# Nanobody design against a Bacteroidota stress responsive protein

The target is a stress responsive protein from Bacteroidota. Its site is a mostly helical surface of leucines and charged or polar residues, with a neighbouring strand and loops.

Target sequence: MVQHIVMWKLNDSLEGKNKETLGKELKSQLLLLKEKIKEIVTLEVGLNSAYPERNHDIVLVITFKNFADLDVYAKHPEHVKVVEFVRSITHSRSAVDYEY

Starting nanobody (VHH) sequence: QVQLQESGGGLVQAGGSLRLSCAASGRTFSIEVMGWFRKAPGKEREFVAAIGLDGDITYYADSVKGRFAFSRDNAKNTVYLQMNSLKPEDTAVYYCVALPSGPGTGSTGPAHSYWGQGTQVTVSS

Modelled complex:
Amino acid sequence: MVQHIVMWKLNDSLEGKNKETLGKELKSQLLLLKEKIKEIVTLEVGLNSAYPERNHDIVLVITFKNFADLDVYAKHPEHVKVVEFVRSITHSRSAVDYEY
Amino acid sequence: QVQLQESGGGLVQAGGSLRLSCAASGRTFSIEVMGWFRKAPGKEREFVAAIGLDGDITYYADSVKGRFAFSRDNAKNTVYLQMNSLKPEDTAVYYCVALPSGPGTGSTGPAHSYWGQGTQVTVSS
């Protein structure tokens, strides 16, 4: 099994939408990926609830069968669309990928 | 724990319209996204439309954008998909889906999604 964990810091606004709204939109799009991409075994999304000045704003936790399936996910057209949105609303990304 | 009941499918001529309904019951307070997927014979299940329940932000597949409109009735825990300008390629079983916000017991163990039984839409040429 492979675990893919990503955390982002959200921008303060985009096109009149505040940070809270942007986080909820990203969460909705990430949740939908579970049903759009069959290689995803499990998917969780969390919005940060504490220490906003220190913490990242949103976390994605995905499991895959192997690194080959992670690569299929990474190149998947539906994931690419979400990445484009992520790039428009975030200024920091941290990630780990590990086998377990 | 969440039950979804689709209705409104049927047979329609190309260019026609149908409105699908999906009523959610059970432990609905945790639902973050409701959506529609469809399965046609010989094709993989595909995304059609979704609505984020916090803010009512809608998402559409490119193939249906401009023709389908998603809405909901908060008082009834019901979502609607208005399908206009229907084409034979829209023929499929349409499934309602509910996506909860956090980890929980899905219908198949760690899965987070709830699915309806589906409603048939048939578009004749």
């Amino acid at each position: 099994m492979v675990q893919h964990i990503v955390m982002w810091k959200l921008n303060d606004s985009l096109e009149g939408k505040n940070k809270e709204t942007l986080g909820k939109e990203l969460k909705s799009q990430l949740l939908l990926l579970k049903e759009k991409i069959k290689e995803i075994v499990t998917l969780e999304v969390g919005l940060n609830s504490a220490y906003p000045e220190r913490n990242h704003d949103i976390v994605l936790v995905i499991t895959f069968k192997n690194f080959a399936d992670l690569d299929v996910y990474a190149k998947h057209p539906e994931h690419v669309k979400v990445v484009e949105f992520v790039r428009s609303i975030t200024h920091s990304r941290s990630a780990v990928d590990y086998e377990y | 724990q969440v039950q979804l009941q689709e209705s409104g499918g049927g047979l329609v001529q190309a260019g026609g319209s149908l409105r699908l309904s999906c009523a959610a019951s059970g432990r609905t307070f945790s639902i973050e996204v409701m959506g529609w997927f469809r399965k046609a014979p010989g094709k993989e299940r595909e995304f059609v439309a979704a609505i984020g329940l916090d803010g009512d932000i809608t998402y559409y597949a490119d193939s249906v954008k401009g023709r389908f409109a998603f809405s909901r009735d908060n008082a009834k825990n019901t979502v609607y998909l208005q399908m206009n300008s229907l084409k034979p390629e829209d023929t499929a079983v349409y499934y309602c889906v509910a996506l909860p916000s956090g980890p929980g017991t899905g219908s198949t163990g760690p899965a987070h999604s709830y699915w309806g039984q589906g409603t048939q839409v048939t578009v004749s040429s």

All structures and all gains or losses in binding described here are computed, and none has been checked by experiment. Residues are numbered sequentially along each chain, not by an antibody scheme. Each design changes the running best, initially the starting nanobody.

## Design 1

How do E32D in CDR1 and T105E in CDR3 fare?

Prediction: The design scores above the start and becomes the running best. The shorter Asp32 gives up packing on target Lys27 and Leu31 and a salt bridge to Lys27. Glu105 grazes target Leu47 and Ser49, where threonine had no steady contact. Binder Leu53 gains packing on target Lys27 and a backbone hydrogen bond to Ser28, which may offset the losses.

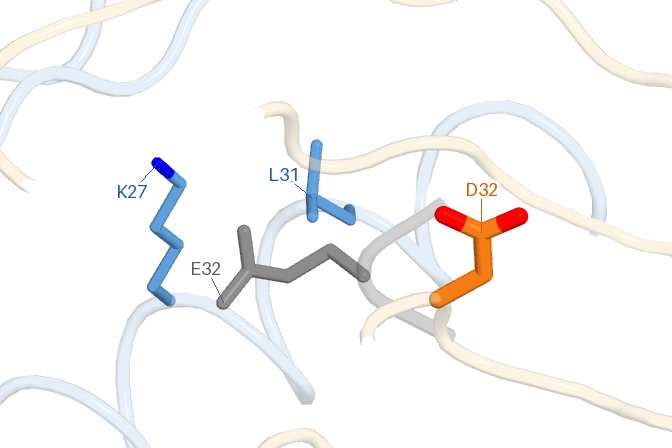
E32D beside target Lys27 and Leu31, with the old side chain gray, the new one orange and target residues blue. Here and below, any dashes link polar atoms that lie close in one sampled model; the description keeps to bonds found in a majority of the models.

## Design 2

What follows from S107G and P110L, both in CDR3?

Prediction: This pair scores far below the running best. Binder Ser107 hydrogen-bonds to target Glu44 and the Val45 backbone, and glycine, lacking a hydroxyl, keeps neither bond. Leu110 rests on target Thr42, which proline only brushes, but binder Ala111 loses its backbone bond to target Leu43, and binder Leu53 disengages. A looser hold on the strand is a plausible cause.

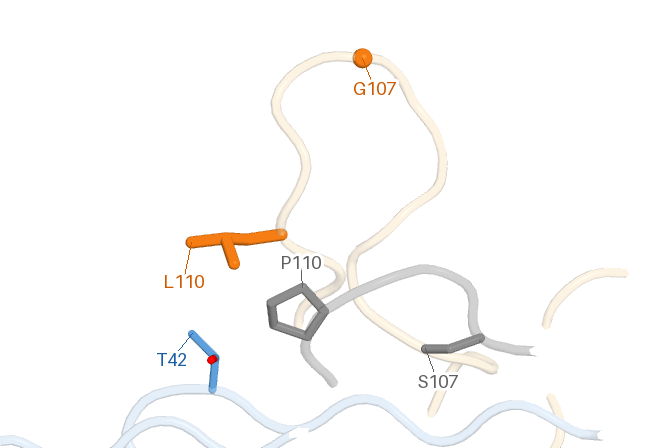
P110L and S107G near target Thr42, with the old binder laid onto the new pose.

## Design 3

Where do the CDR3 changes E105P and G109I leave the design?

Prediction: It scores far below the running best. Both positions lose their faint target contacts, the pose shifts, and binder Leu53 and Ala111 lose backbone hydrogen bonds, though new contacts form elsewhere. Adding proline and removing glycine both restrict the backbone, which may distort the loop.

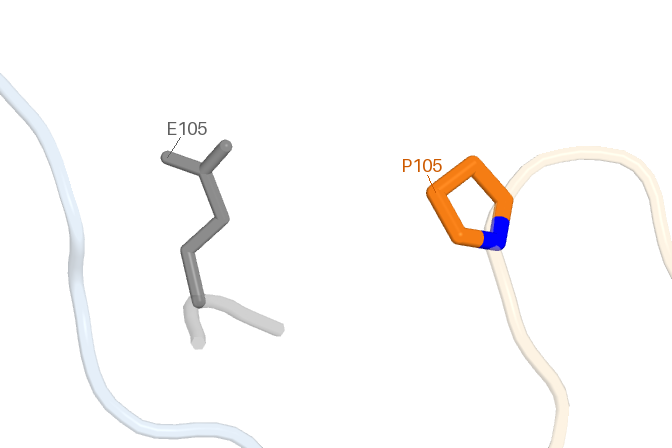
E105P, with the old binder overlaid on the new pose and no target residue near enough to draw.

## Design 4

What happens with G55I in CDR2 and L99I in CDR3?

Prediction: The design scores above the running best, and both changes carry forward. Ile55 lies against target Lys24 and Glu25, where glycine had no lasting contact. Ile99 reaches target Leu31, Leu32 and Glu35, whereas leucine met only Leu32. Binder Asp32 and Phe47 also gain contacts, while Leu53 and Ala111 lose some. Broader nonpolar packing probably helps, though neither change can be credited alone.

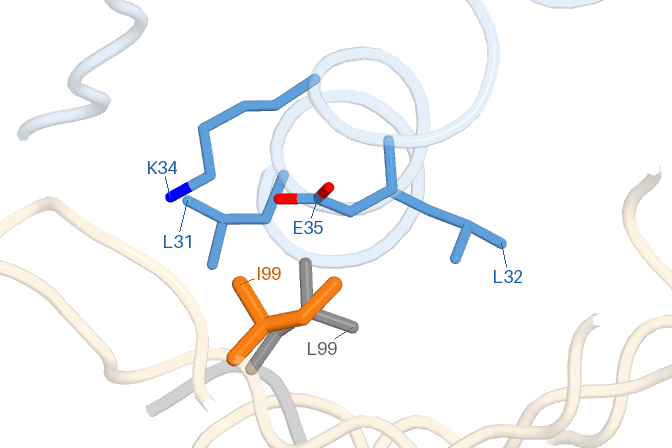
L99I among target Leu31, Leu32, Lys34 and Glu35.

## Design 5

How does D32Y in CDR1 with D54P in CDR2 compare?

Prediction: Together they score far below the running best. Tyr32 loses aspartate's hydrogen bond to target Ser28 and its packing on Leu31. Pro54 still touches target Lys24 but cannot keep the salt bridge. The pose moves and binder Ile55 loses its packing, suggesting that the bulky ring, the rigid proline or both fit poorly.

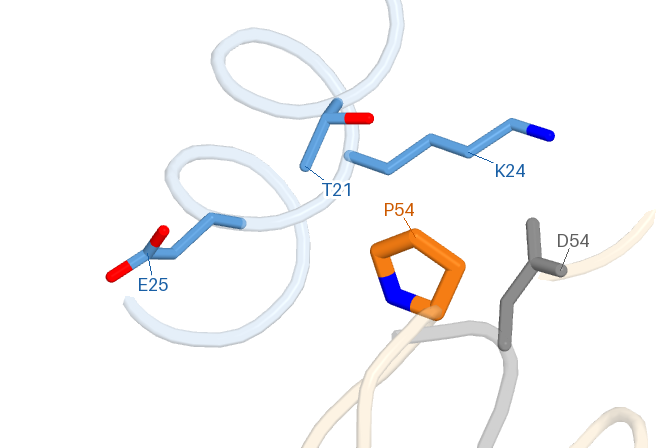
D54P near target Thr21, Lys24 and Glu25.

## Design 6

What is the effect of Y59I in CDR2 and A111G in CDR3?

Prediction: The result scores below the running best. Ile59 meets target Gln29 as tyrosine does, while Gly111 drops alanine's glancing contact with target Lys34 and Glu44. The cost may be indirect, since binder Asp32 loses its bond to target Ser28, and binder Ser101 and Glu105 lose contacts with target Lys27.

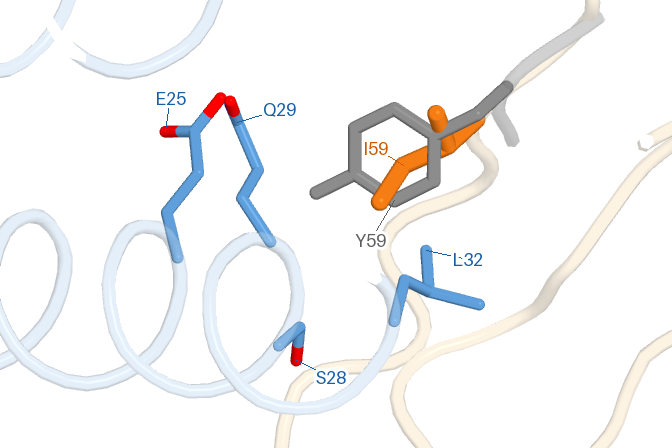
Y59I with target Glu25, Ser28, Gln29 and Leu32.

## Design 7

How do I55H in CDR2 and E105L in CDR3 perform?

Prediction: They score about level with the running best and are not kept. His55 retains packing on target Lys24 and Glu25 and adds hydrogen bonds to Ser28 and the Lys24 backbone. Leu105 trades glutamate's contacts, including a salt bridge to target Lys27, for packing on target Glu44 and Val45. Binder Asp54 also loses its salt bridge. Gains and losses may cancel.

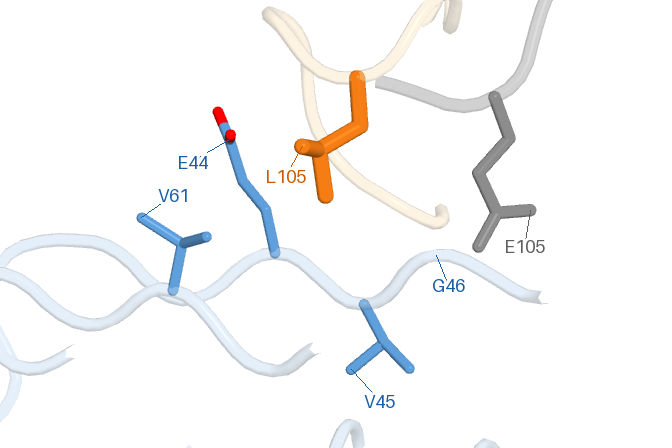
E105L by target Glu44, Val45, Gly46 and Val61, with the old binder superimposed on the new pose.

## Design 8

What comes of V33T in CDR1 and S101T in CDR3?

Prediction: The design scores about even with the running best, which stays. Thr33, similar in shape to valine, contacts target Leu32 in place of Ser28. Thr101 preserves the hydrogen bond to target Lys27, which uses the binder's backbone. These conservative changes appear tolerated.

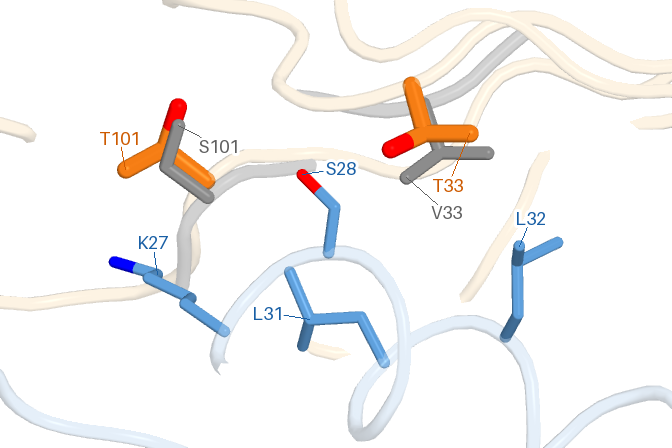
V33T and S101T beside target Lys27, Ser28, Leu31 and Leu32.

## Design 9

Where does a design with I99R and G104H in CDR3 land?

Prediction: It scores far below the running best. Arg99 keeps target Leu31 and hydrogen-bonds to the Leu43 backbone, but abandons isoleucine's packing on Leu32 and Glu35. Binder position 104 has no stable contact before or after. A charge beside the target's leucines is the likelier problem, although it is not tested alone.

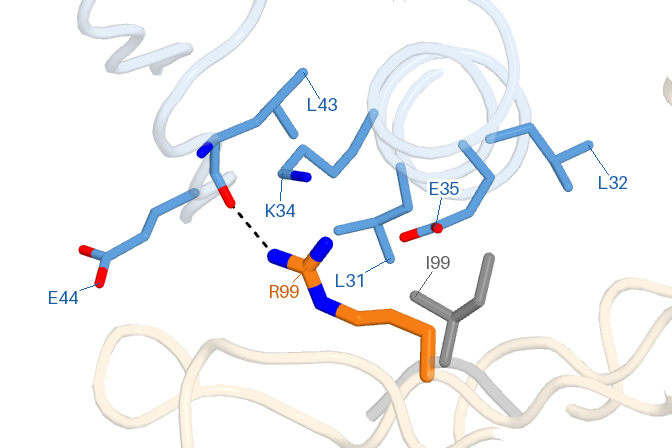
I99R among target Leu31, Leu32, Lys34, Glu35, Leu43 and Glu44.

## Design 10

What do I99E and E105Q in CDR3 do?

Prediction: The pair scores far below the running best. Glu99 forms a salt bridge with target Lys34, but loses Leu32 and sits near the like charge of Glu35. Gln105 only skims target Lys27 and Leu47, without glutamate's salt bridge or hydrogen bond. With either charge faring poorly, binder position 99 seems to need a nonpolar side chain.

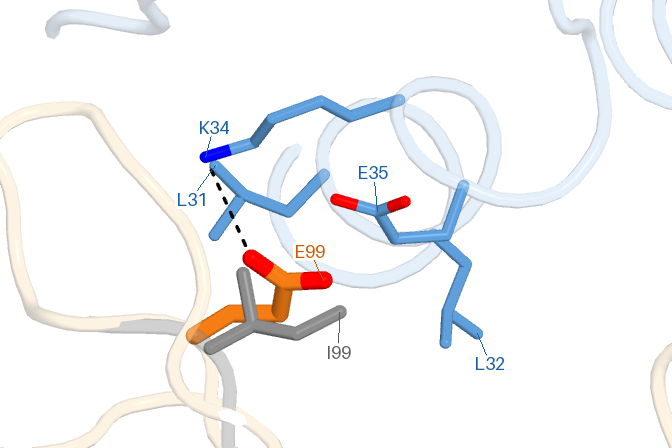
I99E beside target Leu31, Leu32, Lys34 and Glu35.

## Design 11

How do G52E in CDR2 and S113R in CDR3 compare?

Prediction: This design scores below the running best. Glu52 presses on target Ser28, which glycine hardly reaches. Arg113 replaces serine's hydrogen bond to target Glu35 with a salt bridge and also engages Lys34 and the Leu31 backbone. However, binder Asp32, Phe47 and Ile99 each lose a contact, so the larger side chains may disturb the surrounding fit.

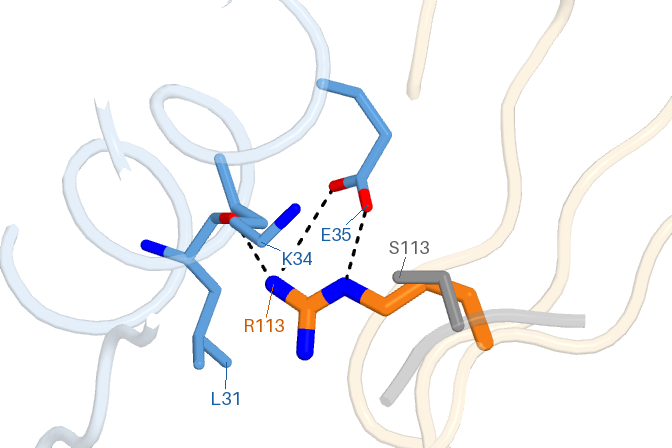
S113R with target Leu31, Lys34 and Glu35.

## Design 12

What results from V33Y in CDR1 and G104S in CDR3?

Prediction: The combination scores far below the running best. Beforehand, binder Val33 sits against target Ser28 and binder Gly104 has no steady partner. The new complex cannot be modelled reliably, so its contacts cannot explain the result.

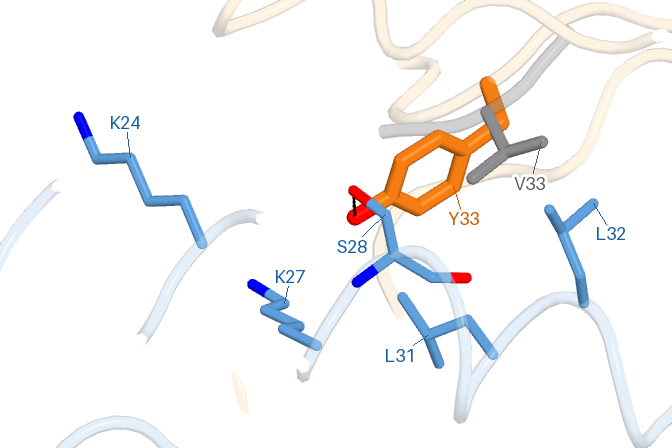
V33Y with target Lys24, Lys27, Ser28, Leu31 and Leu32.

## Design 13

How does the design respond to D54N in CDR2 and P100S in CDR3?

Prediction: It scores above the running best and takes its place. Asn54 loses the salt bridge to target Lys24, and Ser100 loses proline's light touch on target Leu31. Those losses do not explain the gain. Elsewhere, binder Val33 and Ser101 settle onto target Leu31, and Ser101 bonds to target Lys27 through its side chain instead of its backbone. Removing proline may let the loop adjust.

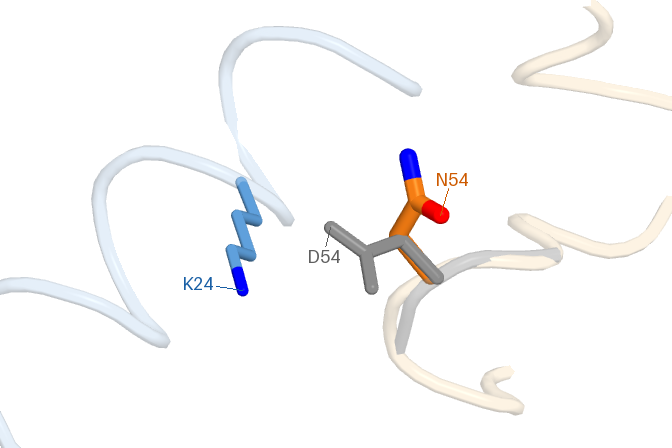
D54N next to target Lys24.

## Design 14

What happens with S100T and T108P in CDR3?

Prediction: The design scores roughly level with the running best and is set aside. Thr100 brushes target Leu31, unlike serine, while Pro108 drops threonine's faint contact with target Glu44. Both positions appear peripheral to the interface.

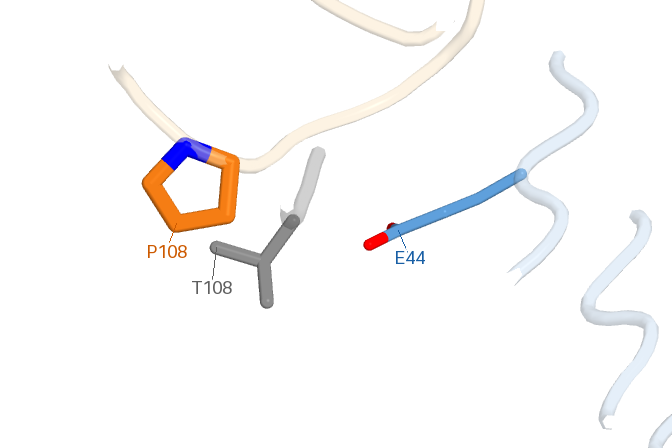
T108P near target Glu44.

## Design 15

How do V33Y in CDR1 and I55T in CDR2 fare?

Prediction: They score far below the running best. Binder Val33 nestles against target Ser28, Leu31 and Leu32, but tyrosine keeps only Leu32, which binder Ile99 no longer reaches. Thr55 retains target Lys24 and loses Glu25. The large ring may crowd the leucine patch, though the threonine could contribute.

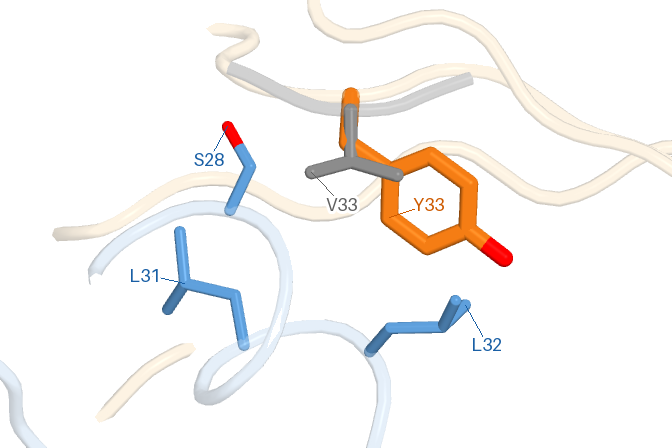
V33Y beside target Ser28, Leu31 and Leu32.

## Design 16

What follows from D32A in CDR1 and Y59I in CDR2?

Prediction: The design scores below the running best. Ala32 cannot make aspartate's salt bridge to target Lys27 and scarcely reaches Leu31. Ile59 only grazes target Gln29, where tyrosine packs, and framework Glu44 loses its salt bridge to target Lys38. Both designs containing Y59I fall short, suggesting a preference for tyrosine without isolating it.

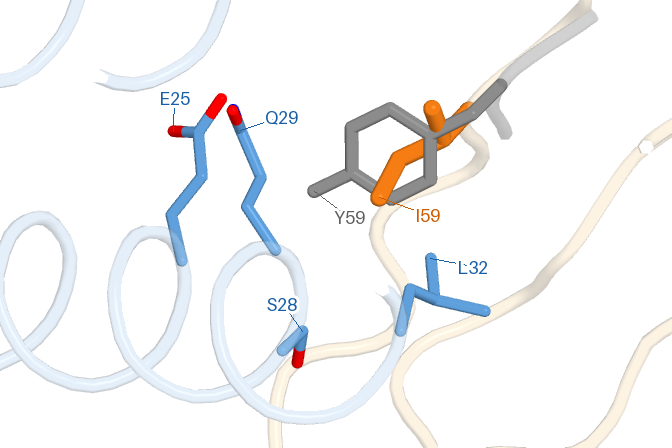
Y59I near target Glu25, Ser28, Gln29 and Leu32.

## Design 17

Where do V33Y in CDR1 and G52P in CDR2 place the design?

Prediction: It scores far below the running best. Tyr33 touches target Leu31 and Leu32 but loses Ser28, which Pro52 meets more fully than glycine does. Binder Ile99 again loses target Leu32, and binder Asp62 loses its salt bridge to target Lys81. V33Y fares poorly with three different partners, pointing to limited room there.

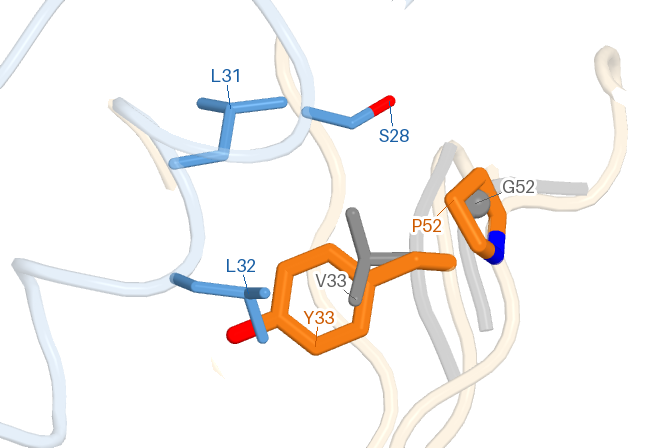
V33Y and G52P with target Ser28, Leu31 and Leu32.

## Design 18

What is the effect of I55V in CDR2 and G109R in CDR3?

Prediction: The pair scores about the same as the running best, which stands. Val55 preserves packing on target Lys24 and Glu25, so a smaller branched side chain seems sufficient. Arg109 exchanges glycine's backbone hydrogen bond to target Glu44 for a marginal contact, with no evident net cost.

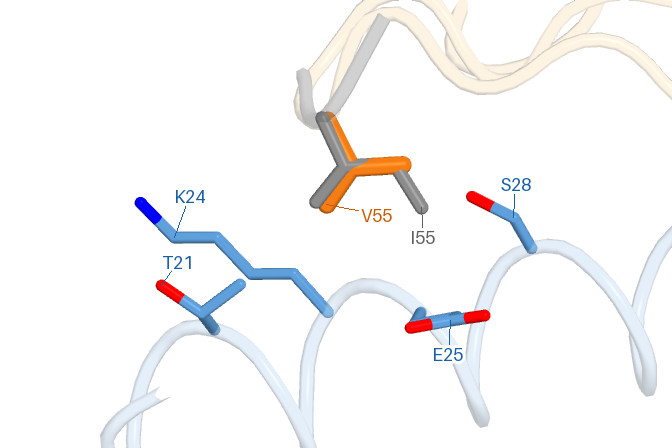
I55V beside target Thr21, Lys24, Glu25 and Ser28.

## The overall best

Design 13 is the overall best, carrying E32D, D54N, G55I, L99I, P100S and T105E. It scores far above the start, and its interface is predicted with confidence.

Final sequence: QVQLQESGGGLVQAGGSLRLSCAASGRTFSIDVMGWFRKAPGKEREFVAAIGLNIDITYYADSVKGRFAFSRDNAKNTVYLQMNSLKPEDTAVYYCVAISSGPGEGSTGPAHSYWGQGTQVTVSS

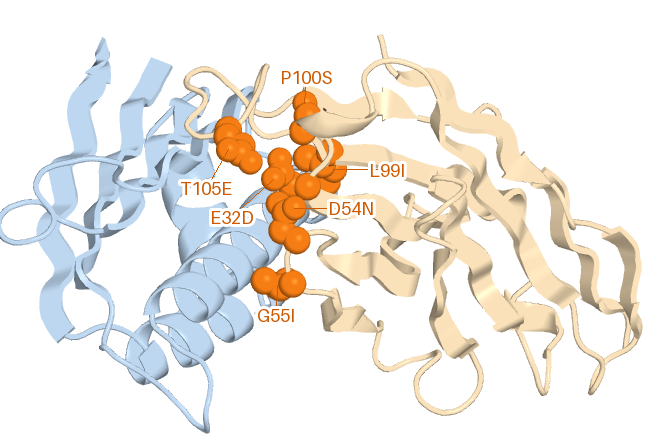
The whole final complex, with the target pale blue, the binder pale orange and side chains that differ from the start as orange spheres.

## What this target wants from a binder

The predictions favor compact, uncharged side chains around target Leu31 and Leu32, supplied by binder Val33, Ala50, Ile99 and Ser101. At binder position 55, isoleucine, valine or histidine can cover target Lys24 and Glu25. Binder Tyr59 rests on target Gln29, while framework Phe37, Phe47 and Trp115 cover target Glu35 and Lys36.

Around this core, the favored design pairs binder Asp32, Glu44 and Asp62 with target Lys27, Lys38 and Lys81, respectively. Binder Ser101 and Ser113 hydrogen-bond to target Lys27 and Glu35, and the backbones of binder Gly109 and Ala111 hold the target strand at Glu44 and Leu43.

Because the changes come in pairs, individual preferences remain inferences. The predictions argue most consistently against tyrosine at binder position 33, charge at 99 and isoleucine at 59, and more tentatively against replacing Asp32 with tyrosine or alanine, or loosening CDR3 from the strand. They favor preserving the fit over the target's leucines ahead of adding a salt bridge.